Substitutions in a nanobody against a Paenibacillus phosphoesterase domain protein

The target is the Swiss Army Knife 2H phosphoesterase domain-containing protein from Paenibacillus.

Target sequence: MTWFETKGTITYFETWAIAECPKDIMNYYGHWVYRTHHVKLNKPKFGSHISIIRGEDVDPERKIRFWGKYAHQPLTFAYSNEMGHNAEHYWLPVYSREMERLRTELGLPKDPPFGFHLTLGRIPH

Starting nanobody, numbered sequentially along the chain: DVQLVESGGGLVHPGGSLRLSCAASGRTFSIIIVGWFRQAPGKDREFVAAIYWRDGKTYYADSVQGRFTISRDNDKNSVYLQMNSLKPEDTAVYYCAALAYSSSPSSSSILLYWGRGTQVTVSS

In silico complex, binder last:
């Protein structure tokens, strides 16, 4: 298993927070899926991104203090070249202590539901 | 963007009352939460109370629960902090803060906006 380190840019929505990631990561591994698994993935709605917080309830005291604190700032993460997939999606596993700390500052568990990942795309039907 | 202006601070005796106002202007439709914080000399800024813009849910720090009431007036884009049974420990600069969508090209960005503060002094 090989891990690659890079940076994304943090964006906050009302109940979601994401890291916008370099498009070349999603494009490279999306093409790899096409060449090796013969599946042409539908691209994700938000493009190349990692969901840090996914519509989760945050204590309002912590939310007003910390939500948006890192907006538009770079964030370091690592991703694996060992793709995951199921019947609906392909993805890259992601690890980031900075994402874990962003979550715990808001009183959330350090790991989101289903872990951190960079979605490559959805399998078409 | 959102601009916040506090008013209603002043000098009051222990046991007295004050009502703080926070007037919001600009992109007020983008506000999610408005809160009050306070900072006493030599201390860190601390949370006092918050209200959600849409549903009006309220939250209070333990130190003010039962004495302070946060409320809003939709028609005036204003949030109020009614402070009763004031104590010398409540002496601080009170700041209004709003969590809101920014005016950036990405309307998905959320930022925290602060007012300038208003002084509350509780003294014999």
């Amino acid at each position: 298993m090989t891990w690659f380190e890079t940076k994304g840019t943090i964006t906050y929505f009302e109940t979601w927070a994401i890291a916008e990631c370099p498009k070349d990561i999603m494009n490279y591994y999306g093409h790899w899926v096409y060449r090796t698994h013969h599946v042409k993935l539908n691209k994700p709605k938000f493009g190349s991104h990692i969901s840090i917080i996914r519509g989760e309830d945050v204590d309002p005291e912590r939310k007003i203090r910390f939500w948006g604190k890192y907006a538009h700032q770079p964030l370091t993460f690592a991703y694996s070249n060992e793709m995951g997939h199921n019947a609906e999606h392909y993805w890259l596993p992601v690890y980031s202590r900075e994402m874990e700390r962003l979550r715990t500052e808001l009183g959330l568990p350090k790991d989101p539901p289903f872990g951190f990942h960079l979605t490559l795309g959805r399998i078409p039907h | 963007d959102v601009q916040l202006v506090e008013s209603g601070g002043g000098l009051v005796h222990p046991g007295g009352s004050l009502r703080l106002s926070c007037a919001a202007s600009g992109r007020t439709f983008s506000i999610i939460i408005v809160g009050w914080f306070r900072q006493a000399p030599g201390k860190d800024r601390e949370f006092v109370a918050a209200i959600y813009w849409r549903d009006g849910k309220t939250y209070y720090a333990d130190s003010v629960q039962g004495r302070f009431t946060i409320s809003r007036d939709n028609d005036k884009n204003s949030v109020y902090l009614q402070m009763n049974s004031l104590k010398p420990e409540d002496t601080a600069v009170y700041y209004c803060a709003a969590l809101a969508y920014s005016s950036s090209p990405s309307s998905s960005s959320i930022l925290l906006y602060w007012g300038r503060g208003t002084q509350v002094t509780v003294s014999s």

All structures and outcomes here are computed predictions, not measurements.

Q: The first candidate changes the binder's Ile32 to Asn in CDR1. The starting design has no reliable pose on the target, so its contacts are unknown. Is binding increased, decreased or unchanged?

A: Decreased, by prediction. The pose stays uncertain, so contacts cannot explain why. The starting nanobody remains the working design.

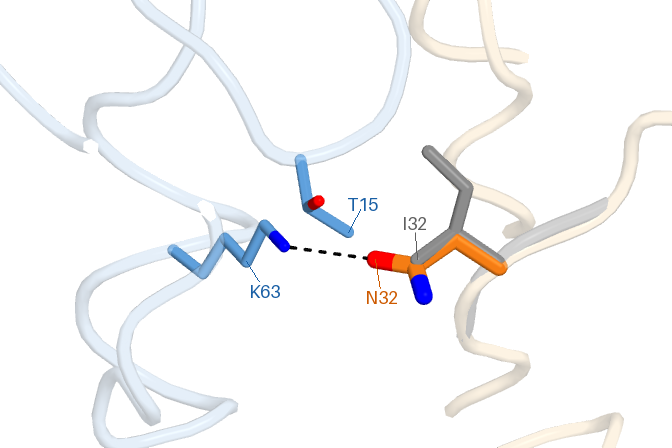
Ile32 to Asn near target Thr15 and Lys63, with the old binder overlaid on the new pose; the old side chain is gray, the new one orange and target residues blue. Here and below, any dashes link polar atoms that lie close in one sampled model; some don't hold up in repeat predictions, and the text doesn't count them.

Q: Does binding survive Ile110 to Val together with Leu111 to Tyr, both in CDR3, intact?

A: No, it is predicted to weaken. No dependable pose emerges, and this pair alone cannot tell us which substitution is responsible.

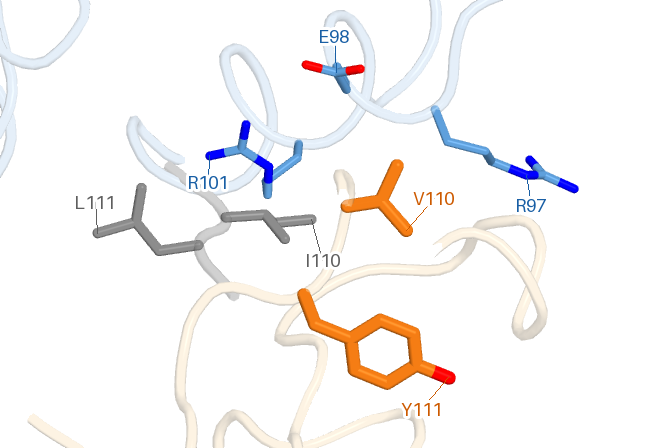
Ile110 to Val and Leu111 to Tyr near target Arg97, Glu98 and Arg101, with the old binder overlaid.

Q: Is Gly35 to Asp in CDR1, with Tyr101 to Trp in CDR3, bad news for binding?

A: Yes, predicted binding suffers. A charge where there was no side chain may be hard to accommodate, but without a trustworthy pose either substitution could be the cause.

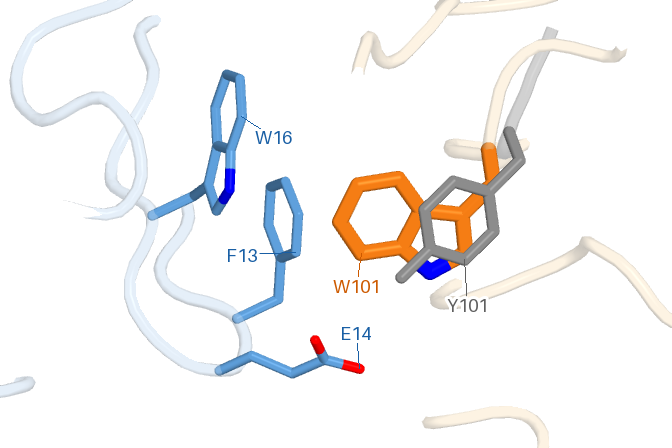
Tyr101 to Trp near target Phe13, Glu14 and Trp16, with the old binder overlaid.

Q: Do Leu99 to Trp and Leu111 to Tyr, both in CDR3, render the nanobody less effective at binding?

A: Yes, it is predicted to be less effective. Trading both leucines for larger aromatic rings leaves its placement unresolved.

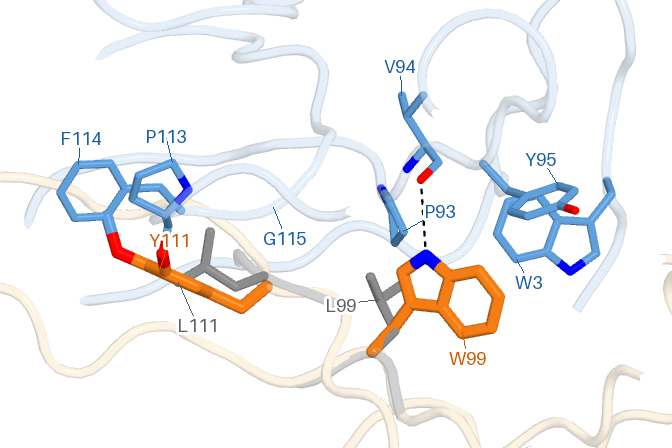
Leu99 to Trp and Leu111 to Tyr near target Trp3, Tyr95 and Phe114, with the old binder overlaid.

Q: Do Tyr101 to His and Ser108 to Tyr, again in CDR3, leave binding intact?

A: Yes, computed binding is essentially untouched. The pose is still doubtful, and the pair is not kept.

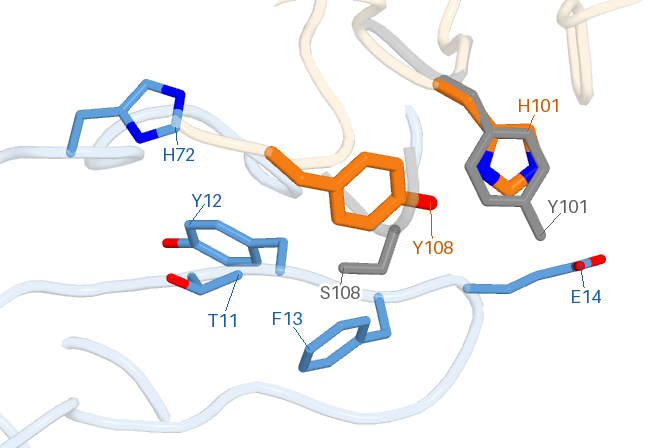
Tyr101 to His and Ser108 to Tyr near target Tyr12, Phe13 and His72, with the old binder overlaid.

Q: How would you classify binding after Ser108 to Asn, a somewhat larger polar residue: increased, decreased or unchanged?

A: About unchanged in the prediction, with no settled pose. The binder keeps Ser108.

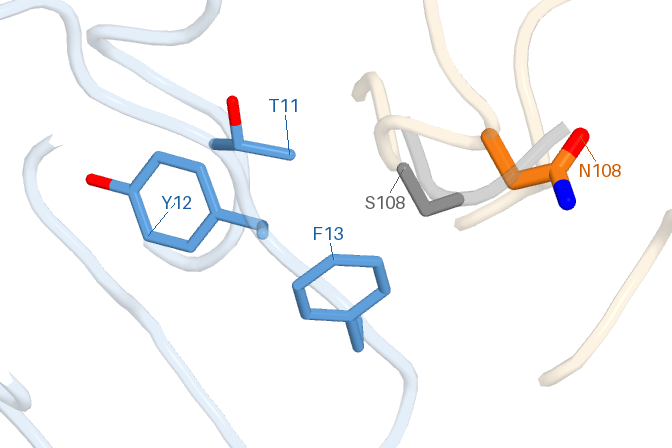
Ser108 to Asn near target Thr11, Tyr12 and Phe13.

Q: Does binding come through Ile110 to Val, on its own, intact?

A: Yes, modelled binding is about the same, and Val is not adopted. This suggests that the earlier pairing lost ground through Leu111 to Tyr, alone or in combination, though neither candidate has a reliable pose.

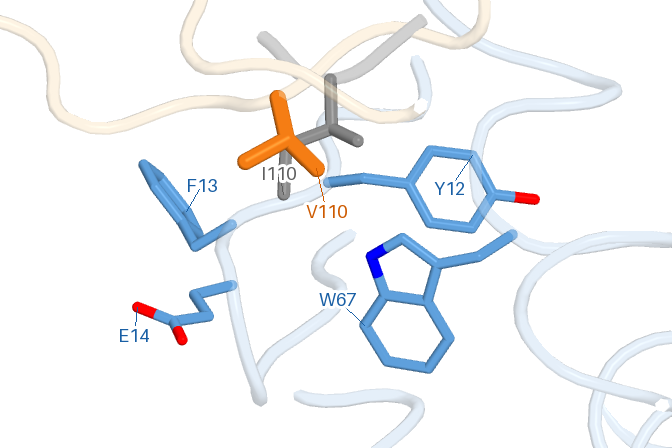
Ile110 to Val near target Tyr12, Phe13, Glu14 and Trp67.

Q: Frankly, is Gly35 to Phe in CDR1, with Ala97 to Val at the base of CDR3, bad news?

A: Yes, binding is expected to suffer. Both add bulk and might crowd the nanobody's own fold, but the uncertain pose offers no contacts to judge by.

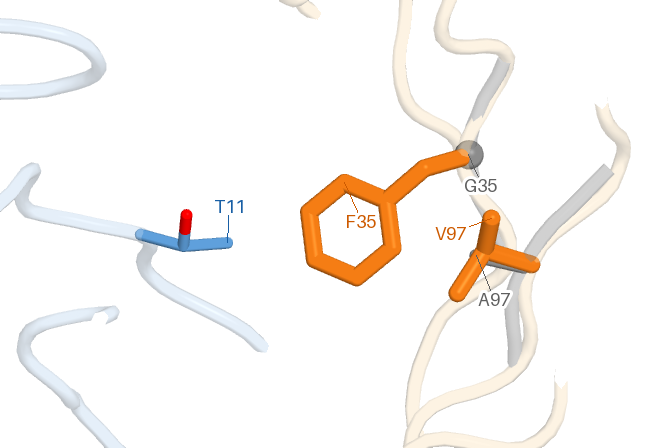
Gly35 to Phe and Ala97 to Val near target Thr11, with the old binder overlaid.

Q: The working design is still the starting nanobody, with its contacts unknown. Does Leu112 to Gln in CDR3 make it less effective at binding?

A: No, more effective, by prediction. A credible pose appears, with Gln112 hydrogen bonding to the backbone of Ile64 in a target helix. Leucine's side chain cannot make such a bond, so the amide plausibly helps anchor the loop. This candidate becomes the working design.

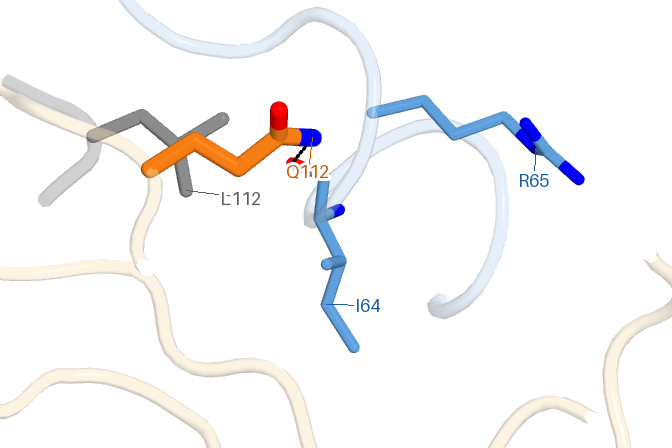
Leu112 to Gln near target Ile64 and Arg65.

Q: In CDR3, Leu99 now rests against target Lys63 and Trp67, while Ser107 grazes target His72. Do Leu99 to His and Ser107 to Trp leave binding intact?

A: No, they severely impair predicted binding, and the nanobody can no longer be placed with confidence. Polar histidine may replace leucine's packing poorly, or tryptophan may be too bulky for the loop. Both are discarded.

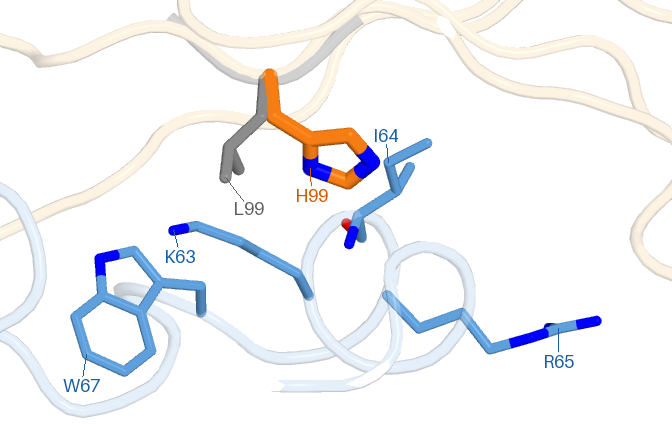
Leu99 to His, overlaid on the earlier design's pose, near target Lys63, Ile64, Arg65 and Trp67.

Q: The binder's Ser108 lightly brushes target Thr11, Tyr12 and His72. With Ser108 to Pro, is binding increased, decreased or unchanged?

A: Decreased, as modelled. Pro108 only skims target Thr11 and Phe13. Its neighbours Ser109 and Ile110 gain hydrogen bonds to the backbone of target Tyr12, and Ser109 packs against target Thr11. However, binder Ile33 and Phe37 lose their packing with target Pro60 and Glu61, respectively. Rigid proline may reshape the loop at the expense of the helix contacts, and it is not kept.

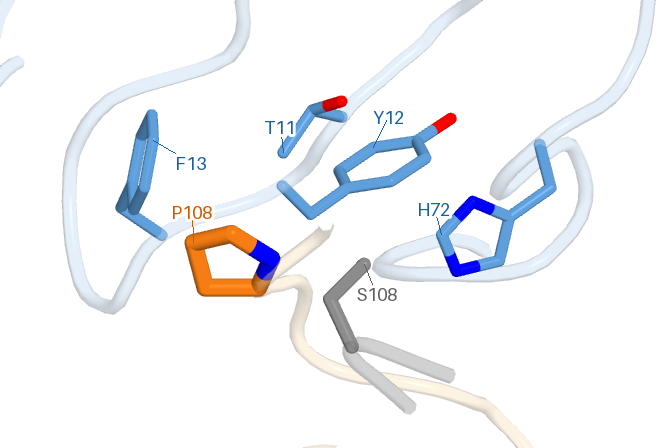
Ser108 to Pro near target Thr11, Tyr12, Phe13 and His72.

Q: The binder's Ser107 just reaches target His72, and its Ile110 lies against target Tyr12 and Trp67. Does binding survive Ser107 to Gly with Ile110 to Tyr intact?

A: Yes, and it is predicted to improve greatly. Tyr110 retains both aromatic partners and adds a hydrogen bond to the backbone of target Glu14, while Gly107 stays in marginal contact with His72. A ring tipped with a hydroxyl seems well suited to this patch, although glycine's flexibility may also contribute. Both join the working design.

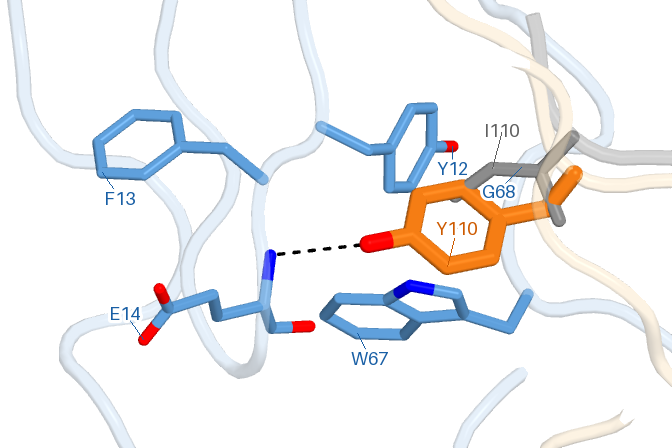
Ile110 to Tyr near target Tyr12, Phe13, Glu14 and Trp67.

Q: The binder's Gln112 now leans on target Arg65 and hydrogen bonds to the backbone of target Trp67. Is changing Gln112 back to Leu bad news for binding?

A: Yes, computed binding suffers. Leu112 packs against target Ile64 and Arg65 but makes no hydrogen bond. Elsewhere in the binder, Ile33 trades target Pro60 for Lys63, Leu99 gains target Ile64, and Phe37 loses target Glu61. The new packing apparently cannot replace a polar anchor, so Gln112 stays.

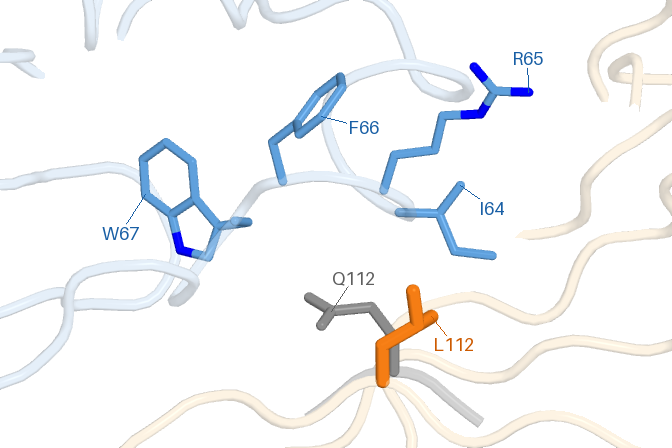
Gln112 to Leu near target Ile64, Arg65, Phe66 and Trp67.

Q: The binder's Leu99 sits against target Lys63 and Trp67, and its Gly107 grazes target His72. Do Leu99 to Phe and Gly107 to His render it less effective?

A: Yes, far less effective in the prediction. Phe99 keeps leucine's partners and adds target Ile64, while His107 brushes target Tyr12. Binder Ile33 gains target Lys63, and binder Ala50 and Tyr52 gain target Pro60. Yet binder Phe37 loses target Glu61, and the backbone of binder Ser108 loses its hydrogen bond to target His72. Either larger side chain may shift how the nanobody sits, and neither is kept.

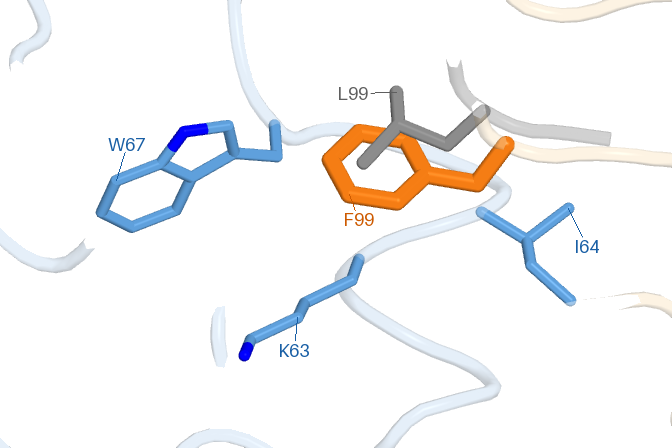
Leu99 to Phe near target Lys63, Ile64 and Trp67.

Q: The binder's Leu111 makes no lasting target contact, while its Gln112 touches target Arg65 and bonds to the backbone of target Trp67. Do Leu111 to Asp and Gln112 to Ser leave binding intact?

A: Yes, and they improve predicted binding. Ser112 hydrogen bonds to the backbone of target Ile64, while Asp111 has no steady partner on the target. Binder Arg54 gains a salt bridge with target Glu14, binder Tyr110 packs against that same glutamate, and binder Ile33 gains target Lys63. The bond from binder Ser108 to target His72 is lost. Shorter serine may allow a closer fit, and aspartate may suit a position facing water, but their effects are not separated. Both enter the working design.

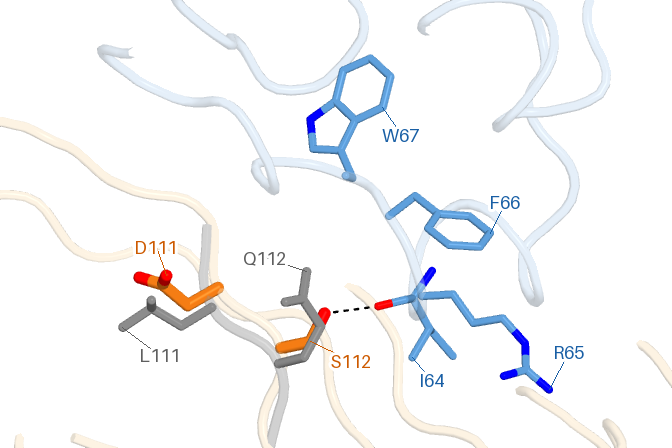
Leu111 to Asp and Gln112 to Ser near target Ile64, Arg65, Phe66 and Trp67.

Q: Tyr52 in CDR2 skims target Val58, Pro60 and Lys63, and binder Leu99 still packs against target Lys63 and Trp67. After Tyr52 to Gln and Leu99 to His, is binding increased, decreased or unchanged?

A: Greatly decreased, by prediction. Gln52 holds no steady target contact. His99 packs against target Lys63, Ile64 and Trp67 and hydrogen bonds to the Lys63 backbone, but the salt bridge from binder Arg54 to target Glu14 disappears. Burying a polar ring may be costly, or removing tyrosine may unsettle CDR2. The working design stands.

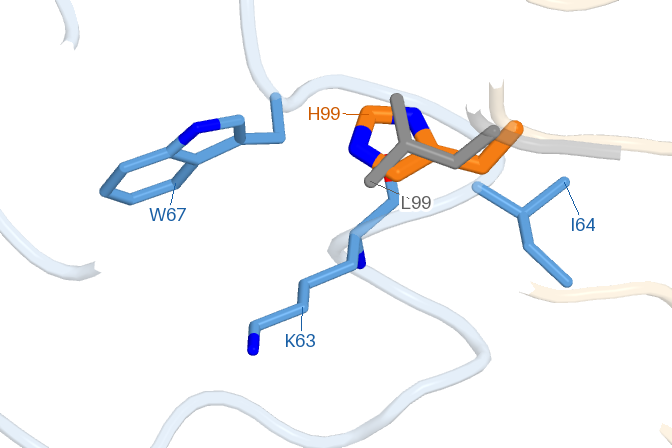
Leu99 to His near target Lys63, Ile64 and Trp67.

The best design overall carries Ser107 to Gly, Ile110 to Tyr, Leu111 to Asp and Leu112 to Ser. It has a confidently modelled interface and is predicted to bind far better than the starting nanobody.

Final sequence: DVQLVESGGGLVHPGGSLRLSCAASGRTFSIIIVGWFRQAPGKDREFVAAIYWRDGKTYYADSVQGRFTISRDNDKNSVYLQMNSLKPEDTAVYYCAALAYSSSPSGSSYDSYWGRGTQVTVSS

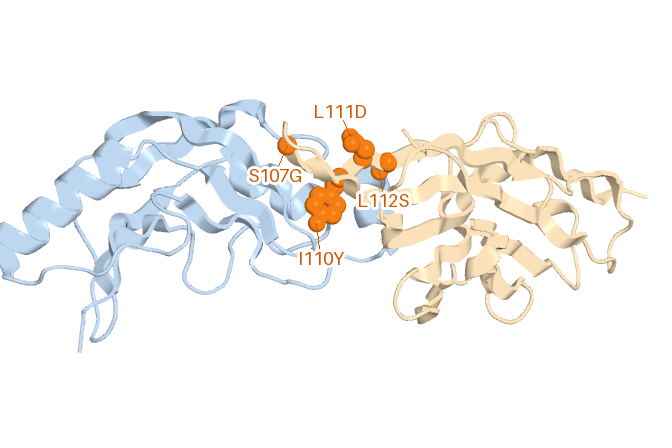
The whole final complex, with the target pale blue, the binder pale orange and side chains that differ from the start as orange spheres.

The predictions favor a binder that covers the target helix from Pro60 to Arg65 with hydrophobic and aromatic side chains. Binder Ile33, Ala50 and Tyr59 meet target Pro60, with Ile33 also reaching Lys63 and Ile64. Framework Phe37 and Phe47 meet target Glu61, with Phe37 extending to Ile64 and Arg65, and the backbone of binder Arg45 hydrogen bonds to target Arg65.

They also favor side chains that bond to the target's backbone. Binder position 112 does better with a polar residue, Gln or Ser, than with Leu, an advantage isolated only for Gln. At binder position 110, Tyr, introduced together with Gly107, packs among target Tyr12, Phe13 and Trp67 and bonds to the backbone of Glu14, whose charge pairs with binder Arg54. Binder position 111 accepts Asp.

The predictions argue against Pro at binder position 108 and for keeping Leu99 beside target Lys63 and Trp67. Every candidate with Trp, Phe or His at 99 fares worse, though each carries a second substitution. Above all, they discourage gaining local contacts at the cost of binder Phe37's hold on target Glu61 or the salt bridge to target Glu14.